The target is a bacterial ABM domain-containing protein. The binder, a nanobody, meets it at a site made of a helix, a loop and the strand that follows.

Target sequence: MYTRNVRIKLRANSAPEFSRILAEEIIPLLRKQVGFQDEITLVAAKRNEAIAISFWDNQVNADAYNHVAYLDVLRALSKVVESMPIVETFELVDSTFHEIAASAA

Starting nanobody: EVQLVESGGGLVQPGGSLRLSCAASGRTYSIEIAGWFRQAPGKGRELVASIRWSDGYTYYPDSVEGRFTISRDNAKRMVYLQMNSLRAEDTAVYYCAAQYKVSSHRSEEYWGQGTQVTVSS

Predicted starting complex, target first:
């Protein structure tokens, strides 16, 4: 299993709007992507930061998302970000979430 | 070390045009995405154009779509922003930014110093 860790610098006071865009536009788009497993999104509102972690069955499907659909995500976020989100990828080694841990085997 | 240097800012009348340039120098890592942000006085920074380096796919917010065009020259490692039909609300400092792939699993972001664009009659 493969993760995309996206670090986001938010514009001041944009965390509520970011959360709305995430729930209404981004999560529905992610659920349609081949190989998408889950999403964990963390917000540090006082620091205007967010970390979005998406889980993918394999690297090929995560890379296809990056090539095709991720720019639509950037468009949705354009009004709430101060910089381009920074993407880092990892192989999933272990997780205590039931569905994620079962997929890693 | 990667460096981005903008040029082409200045004073222009409403309805006028400017072309911003951004020269990338330093390490030869692959550029993944390049873009332009702007920051008006008292406002947060906002994205105004981006381009994916590999295939040239572009994005613009509604506020500038049809008026601004981002392009790149891979051989010269240049990013351009053509700004047409400029309005007073386009007055801002414009920043070039680029995201480089520094390893198979990590990207890093670099910024220019900014160039002032002023649209005034």
């Amino acid at each position: 299993m493969y993760t995309r860790n996206v670090r986001i610098k938010l514009r001041a006071n944009s965390a509520p709007e970011f959360s709305r865009i995430l729930a209404e536009e981004i999560i529905p788009l992610l659920r349609k992507q081949v190989g998408f497993q889950d999403e964990i999104t963390l917000v540090a509102a006082k620091r205007n930061e967010a970390i979005a972690i998406s889980f993918w069955d394999n690297q090929v499907n995560a890379d296809a998302y990056n090539h095709v659909a991720y720019l639509d995500v950037l468009r949705a976020l354009s009004k709430v970000v101060e910089s381009m989100p920074i993407v880092e990828t990892f192989e999933l080694v272990d997780s205590t979430f039931h569905e994620i841990a079962a997929s890693a085997a | 070390e990667v460096q981005l240097v903008e040029s082409g800012g200045g004073l222009v009348q409403p309805g006028g045009s400017l072309r911003l340039s951004c020269a990338a120098s330093g390490r030869t890592y692959s550029i993944e995405i390049a873009g332009w942000f702007r920051q008006a006085p008292g406002k947060g920074r906002e994205l105004v154009a981006s381009i994916r380096w590999s295939d040239g796919y572009t994005y613009y917010p509604d506020s500038v779509e049809g008026r601004f065009t981002i392009s790149r020259d891979n051989a010269k490692r240049m990013v351009y922003l053509q700004m047409n039909s400029l309005r007073a609300e386009d007055t801002a400092v414009y920043y070039c930014a680029a995201q480089y792939k520094v390893s198979s699993h990590r990207s890093e972001e670099y910024w220019g110093q900014g160039t002032q664009v002023t649209v005034s009659s």

All structures and binding effects here come from computation, not experiment. Numbering runs sequentially along each chain, without an antibody scheme. Each step changes the parent, the best nanobody so far, and only improvements are carried forward.

## Step 1: Ser107Gly

Ser107 in CDR3 shares a backbone hydrogen bond with target Val87. Does Ser107Gly gain or lose affinity?

Neither; predicted affinity is conserved. Glycine only grazes target Ile86 and Val87, so that bond seems dispensable.

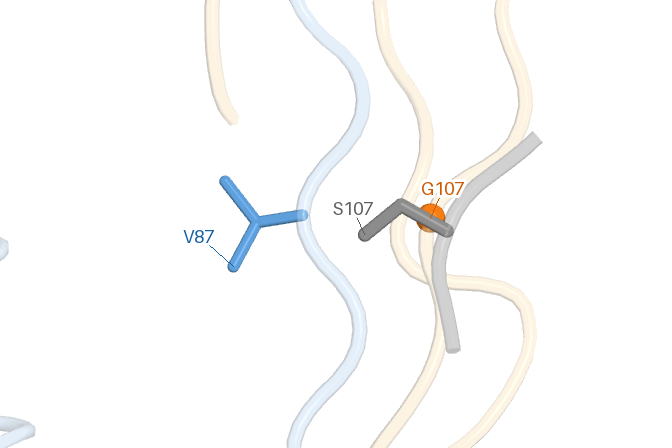
Ser107Gly beside target Val87, with the old side chain gray, the new one orange and target residues blue. Dashes in these pictures mark polar contacts in a single prediction; the description keeps to bonds found in a majority of the models.

## Step 2: Ile33Leu and Tyr57Lys

Ile33 in CDR1 rests against target Met84, and Tyr57 in CDR2 against target Leu71. Ile33Leu with Tyr57Lys: keep or toss?

Keep; predicted binding improves, and this becomes the parent. Both residues retain their partners, so the contacts explain little, and neither change can take sole credit.

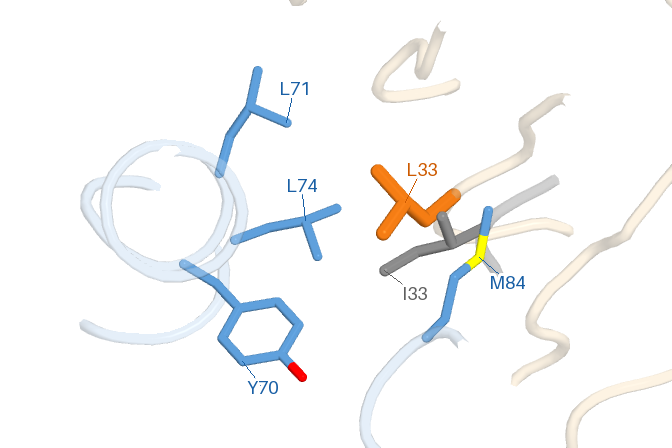
Ile33Leu among target Tyr70, Leu71, Leu74 and Met84.

## Step 3: Arg106Val

Arg106 in CDR3 lies against target Glu88. Is Arg106Val a gain or a loss?

Seemingly neither; the prediction is a wash. Valine hardly reaches that glutamate, suggesting the positive charge adds little. Binder Ser107 loses its backbone bond, while binder Arg52 and Gln99 add contacts that may compensate.

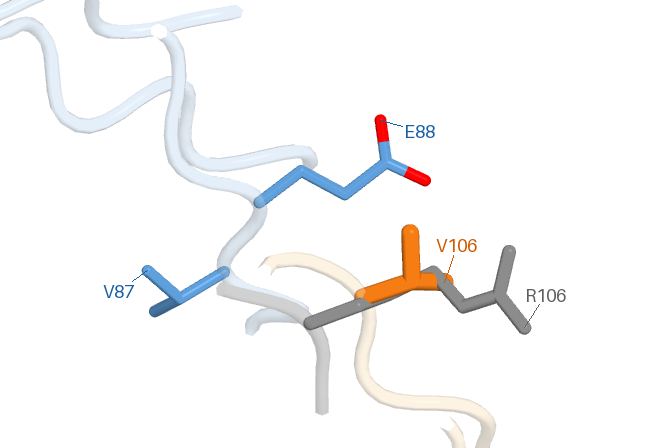
Arg106Val beside target Val87 and Glu88.

## Step 4: Leu33His and Glu109His

Leu33 touches target Met84, while Glu109 in CDR3 hydrogen-bonds to that methionine's backbone and leans on it and target Ile86. Leu33His with Glu109His: better, worse or equivalent?

A far worse binder, as modelled. No reliable pose emerges. Polar rings may fit poorly around the greasy methionine, though either change could be responsible.

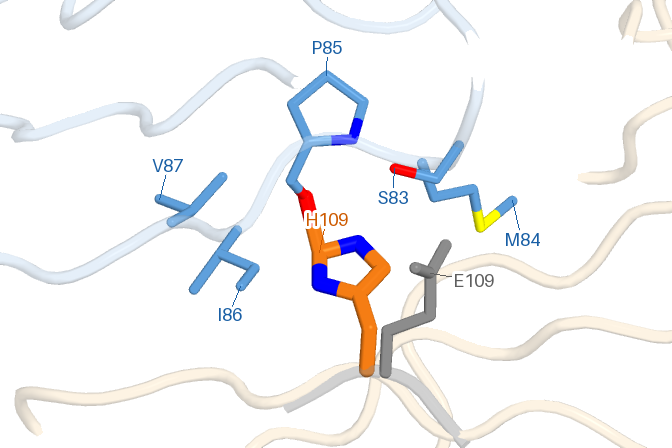
Glu109His beside target Ser83 through Val87.

## Step 5: Gly35Tyr and Glu109Asp

Gly35 in CDR1 only brushes target Met84, whose backbone Glu109 holds. Is Gly35Tyr with Glu109Asp likely to hurt?

Yes, predicted binding suffers badly, and the nanobody's placement is uncertain. Tyrosine may crowd the interface, or the shorter aspartate may fail to reach the backbone.

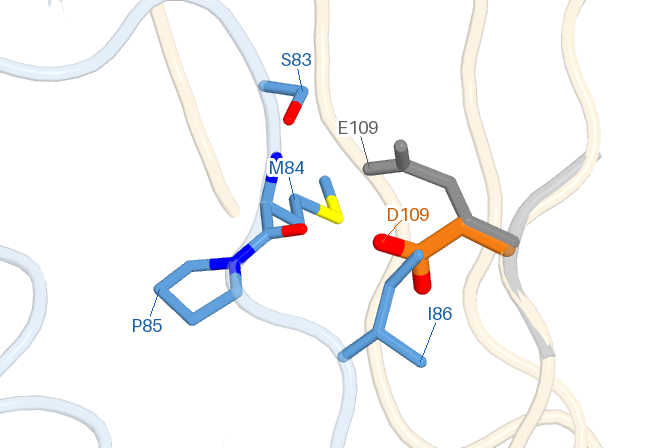
Glu109Asp, laid onto the parent's pose, beside target Ser83 through Ile86.

## Step 6: Ser50Asn and Glu109Leu

Ser50 in CDR2 skims target Leu71 and Leu74, and Glu109 bonds to target Met84. Is Ser50Asn with Glu109Leu bad news?

Yes, predicted binding weakens. There is no dependable pose to inspect, but leucine's side chain cannot form hydrogen bonds, which may contribute.

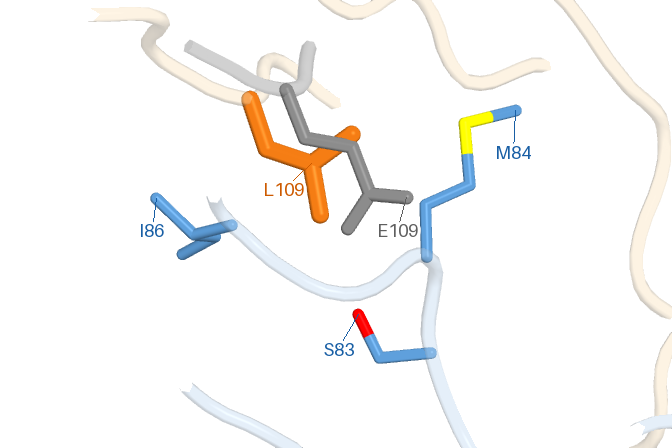
Glu109Leu beside target Ser83, Met84 and Ile86.

## Step 7: Gln99Glu and Glu109Ser

In CDR3, Gln99 and Glu109 hydrogen-bond to the backbone of target Pro85 and Met84, respectively. Does Gln99Glu with Glu109Ser gain or lose affinity?

It loses predicted affinity. Both bonds vanish, and a new salt bridge from binder Arg106 to target Glu88 does not rescue it. Glutamate lacks glutamine's hydrogen-bond donor, and serine is probably too short.

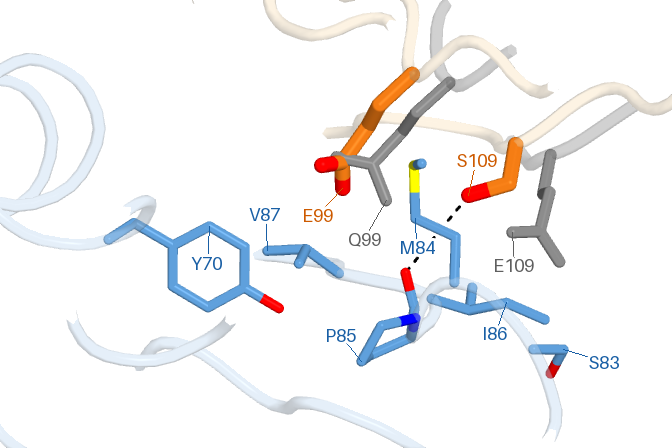
Gln99Glu and Glu109Ser near target Tyr70 and Ser83 through Val87.

## Step 8: Ser107Met and Glu109Ile

Ser107 and Glu109 bond to the target backbone at Val87 and Met84. Ser107Met with Glu109Ile: keep or toss?

Toss; modelled binding worsens. Methionine keeps the backbone pairing and reaches target Asn66. Isoleucine still touches target Met84 and Ile86 but forms no hydrogen bond, hinting that packing alone is insufficient there.

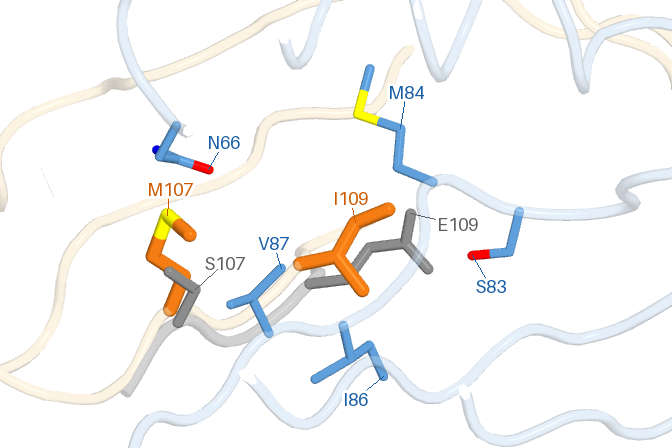
Ser107Met and Glu109Ile with target Asn66, Met84, Ile86 and Val87.

## Step 9: Glu109Gln

Glu109 lies against target Met84 and Ile86, bonding to the former's backbone. Is Glu109Gln a gain or a loss?

A predicted gain, and the new parent. Glutamine preserves those contacts, and binder Arg52 adds a bond to the backbone of target Val68. The amide probably helps because it keeps glutamate's reach, sheds the charge and can donate to a backbone carbonyl.

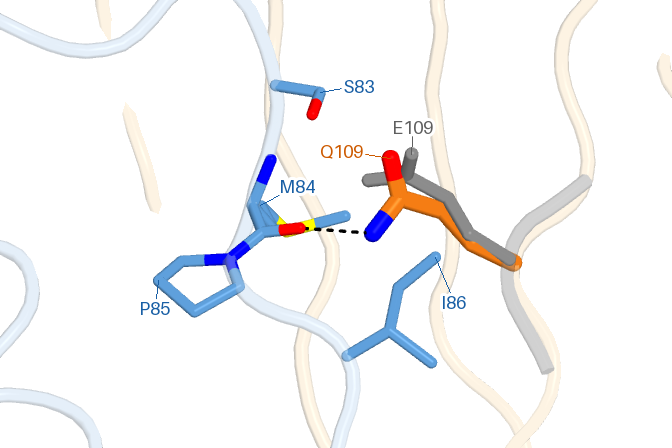
Glu109Gln beside target Ser83 through Ile86.

## Step 10: Gly35Leu and Arg106Tyr

Gly35 grazes target Met84, and Arg106 meets target Glu88. Gly35Leu with Arg106Tyr: better, worse or equivalent?

Far worse, by prediction. Both new residues press against those partners, and binder Gln109 gains a bond to target Pro85, but binder Leu33, Arg45 and Gln99 lose contacts with the target loop. Bulk at position 35 may displace its neighbours, which also fits step 5.

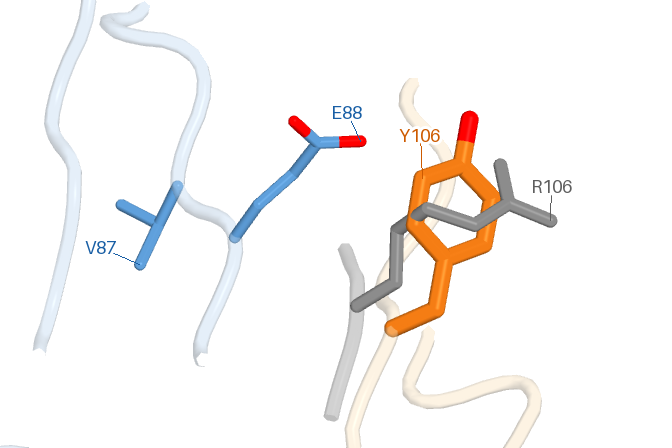
Arg106Tyr beside target Val87 and Glu88.

## Step 11: Gln99Glu and Ser107Thr

Gln99 now bonds to target Tyr70 and the Pro85 backbone, while Ser107 pairs with target Val87. Is Gln99Glu with Ser107Thr likely to hurt?

Yes, binding is expected to weaken. Threonine keeps the pairing and adds a bond, but glutamate loses glutamine's bonds, and some contacts elsewhere slip. As in step 7, the missing amide is a plausible cause.

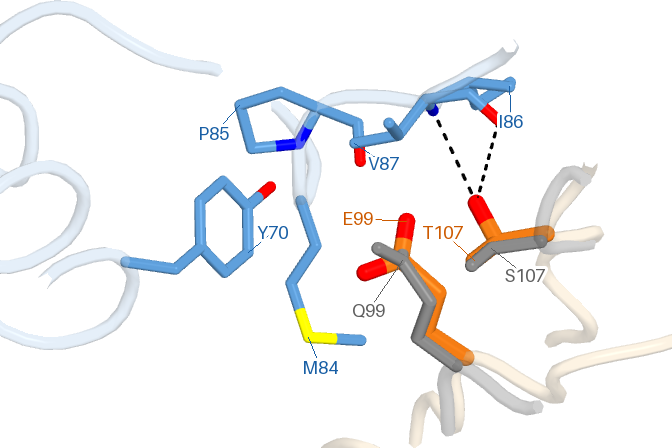
Gln99Glu and Ser107Thr near target Tyr70 and Met84 through Val87.

## Step 12: His105Asp

His105 in CDR3 pairs backbone to backbone with target Thr89. Is His105Asp bad news?

Neither good nor bad, as computed. Aspartate keeps the pairing and rests against the threonine, so the main chain probably does the work.

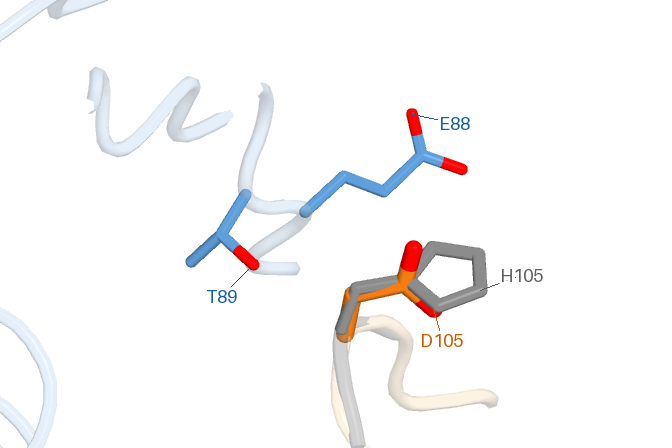
His105Asp beside target Glu88 and Thr89.

## Step 13: Ser104Pro

Ser104 in CDR3 scarcely reaches target Gln59 and Thr89. Does Ser104Pro gain or lose affinity?

Neither; modelled affinity holds. Proline just brushes target Thr89, and this peripheral position apparently tolerates its rigidity.

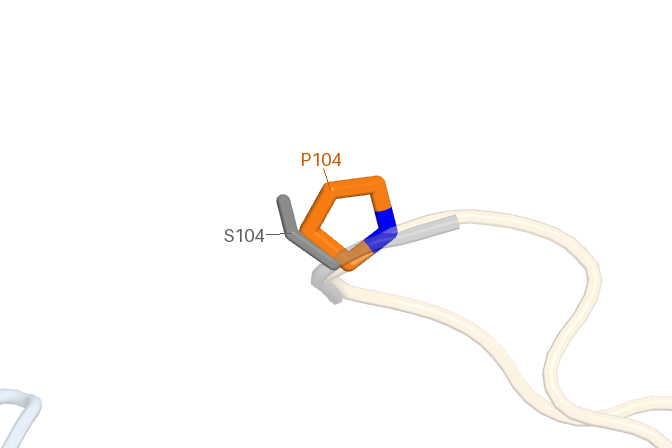
Ser104Pro, with no target residue near enough to draw.

## Step 14: Ser50Asn and Ala98Ile

Ser50 skims target Leu71 and Leu74, and Ala98 in CDR3 skims target Met84. Ser50Asn with Ala98Ile: keep or toss?

Keep; predicted binding improves, giving a new parent. Asparagine settles against target Met84, which isoleucine only grazes. Among other shifts, binder Tyr59 replaces Leu47 against target Leu74. A snugger fit around the methionine may help, though neither change is tested alone. The result also points to Glu109Leu as the likelier problem in step 6.

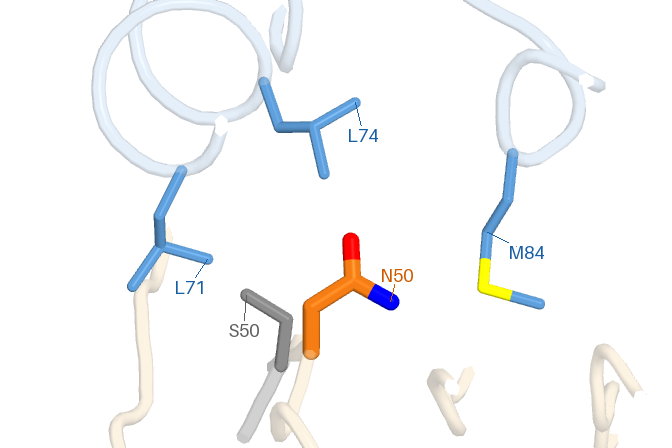
Ser50Asn among target Leu71, Leu74 and Met84.

## Step 15: Arg52Val

Arg52 in CDR2 hydrogen-bonds to the backbone of target His67. Is Arg52Val a gain or a loss?

A predicted loss. Valine makes no lasting contact with the target, probably because it lacks arginine's length and hydrogen-bond donors.

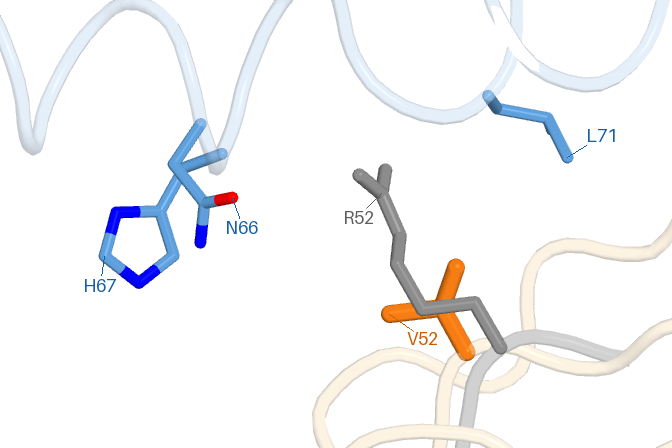
Arg52Val near target Asn66, His67 and Leu71.

## Step 16: Leu33Tyr

Leu33 now nestles against target Leu74 and Met84. Leu33Tyr: better, worse or equivalent?

Equivalent, as modelled. Tyrosine still meets target Leu74, but both it and binder Asn50 lose their packing with the methionine. The contacts do not explain why this costs so little.

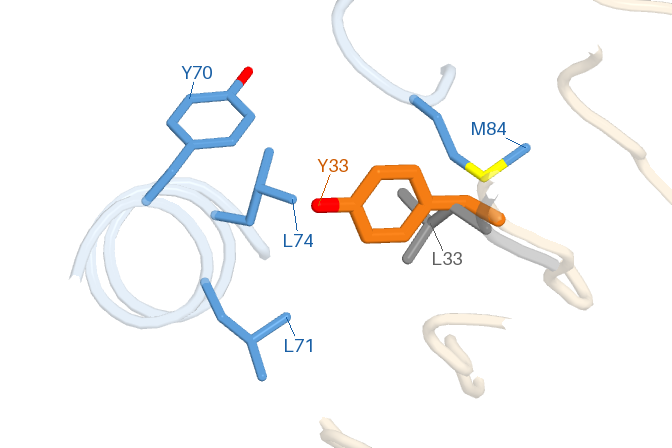
Leu33Tyr among target Tyr70, Leu71, Leu74 and Met84.

## Step 17: Leu33Tyr and Ser107Arg

Leu33 touches target Leu74 and Met84, while Ser107 now only grazes target Ile86 and Val87. Is Leu33Tyr with Ser107Arg likely to hurt?

No, the predicted interaction stays about the same. Tyrosine again keeps only target Leu74. Arginine lies against target Val87, perhaps offsetting the loss of binder Gln109's bond to target Met84.

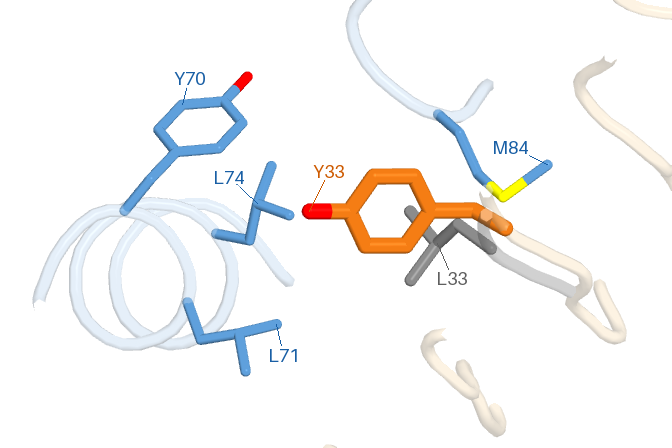
Leu33Tyr in the paired variant, with target Tyr70, Leu71, Leu74 and Met84.

## Step 18: Lys57Arg

Lys57 rests on target Leu71. Is Lys57Arg bad news?

Neither good nor bad for predicted binding. Arginine keeps the contact, presumably because both side chains offer the leucine a hydrocarbon stem.

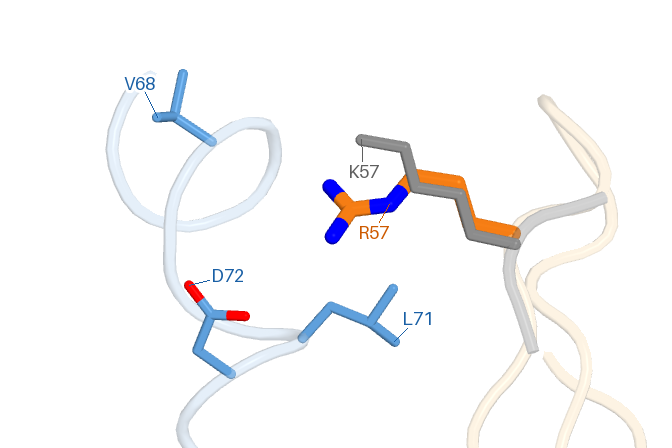
Lys57Arg near target Val68, Leu71 and Asp72.

## What the target wants

The best design comes from step 14 and carries Ile33Leu, Ser50Asn, Tyr57Lys, Ala98Ile and Glu109Gln. It is predicted to bind far better than the start, with a confidently modelled interface.

Final nanobody: EVQLVESGGGLVQPGGSLRLSCAASGRTYSIELAGWFRQAPGKGRELVANIRWSDGKTYYPDSVEGRFTISRDNAKRMVYLQMNSLRAEDTAVYYCAIQYKVSSHRSEQYWGQGTQVTVSS

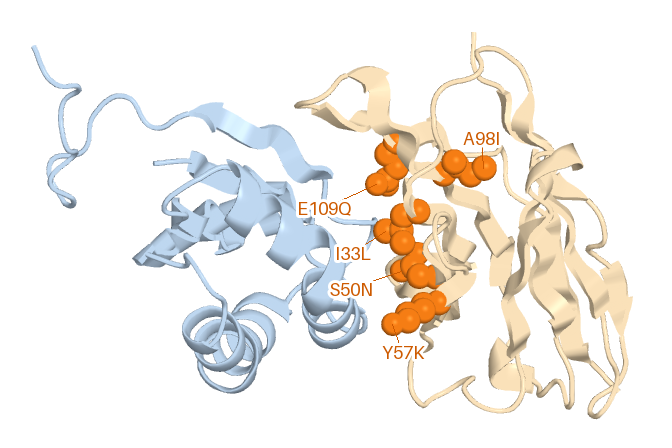
The final complex, with the target pale blue, the binder pale orange and the changed side chains as orange spheres.

The predictions favor long hydrogen-bond donors that reach the target's backbone: binder Gln109 to Met84, Gln99 to Pro85 and Arg52 to His67. Single changes support Gln109 and Arg52, whereas the case for Gln99 rests on paired ones.

Around these bonds, they favor covering the target's hydrophobic Leu71, Leu74 and Met84, here with binder Leu33, Phe37, Asn50, Lys57 and Tyr59. Tyrosine serves about equally at position 33, as does arginine at 57. Binder positions 104 to 107, along the target strand, tolerate quite different side chains.

The predictions argue against valine at binder position 52 and, from paired changes only, against bulk at 35, glutamate at 99, and histidine, short or purely hydrophobic side chains at 109.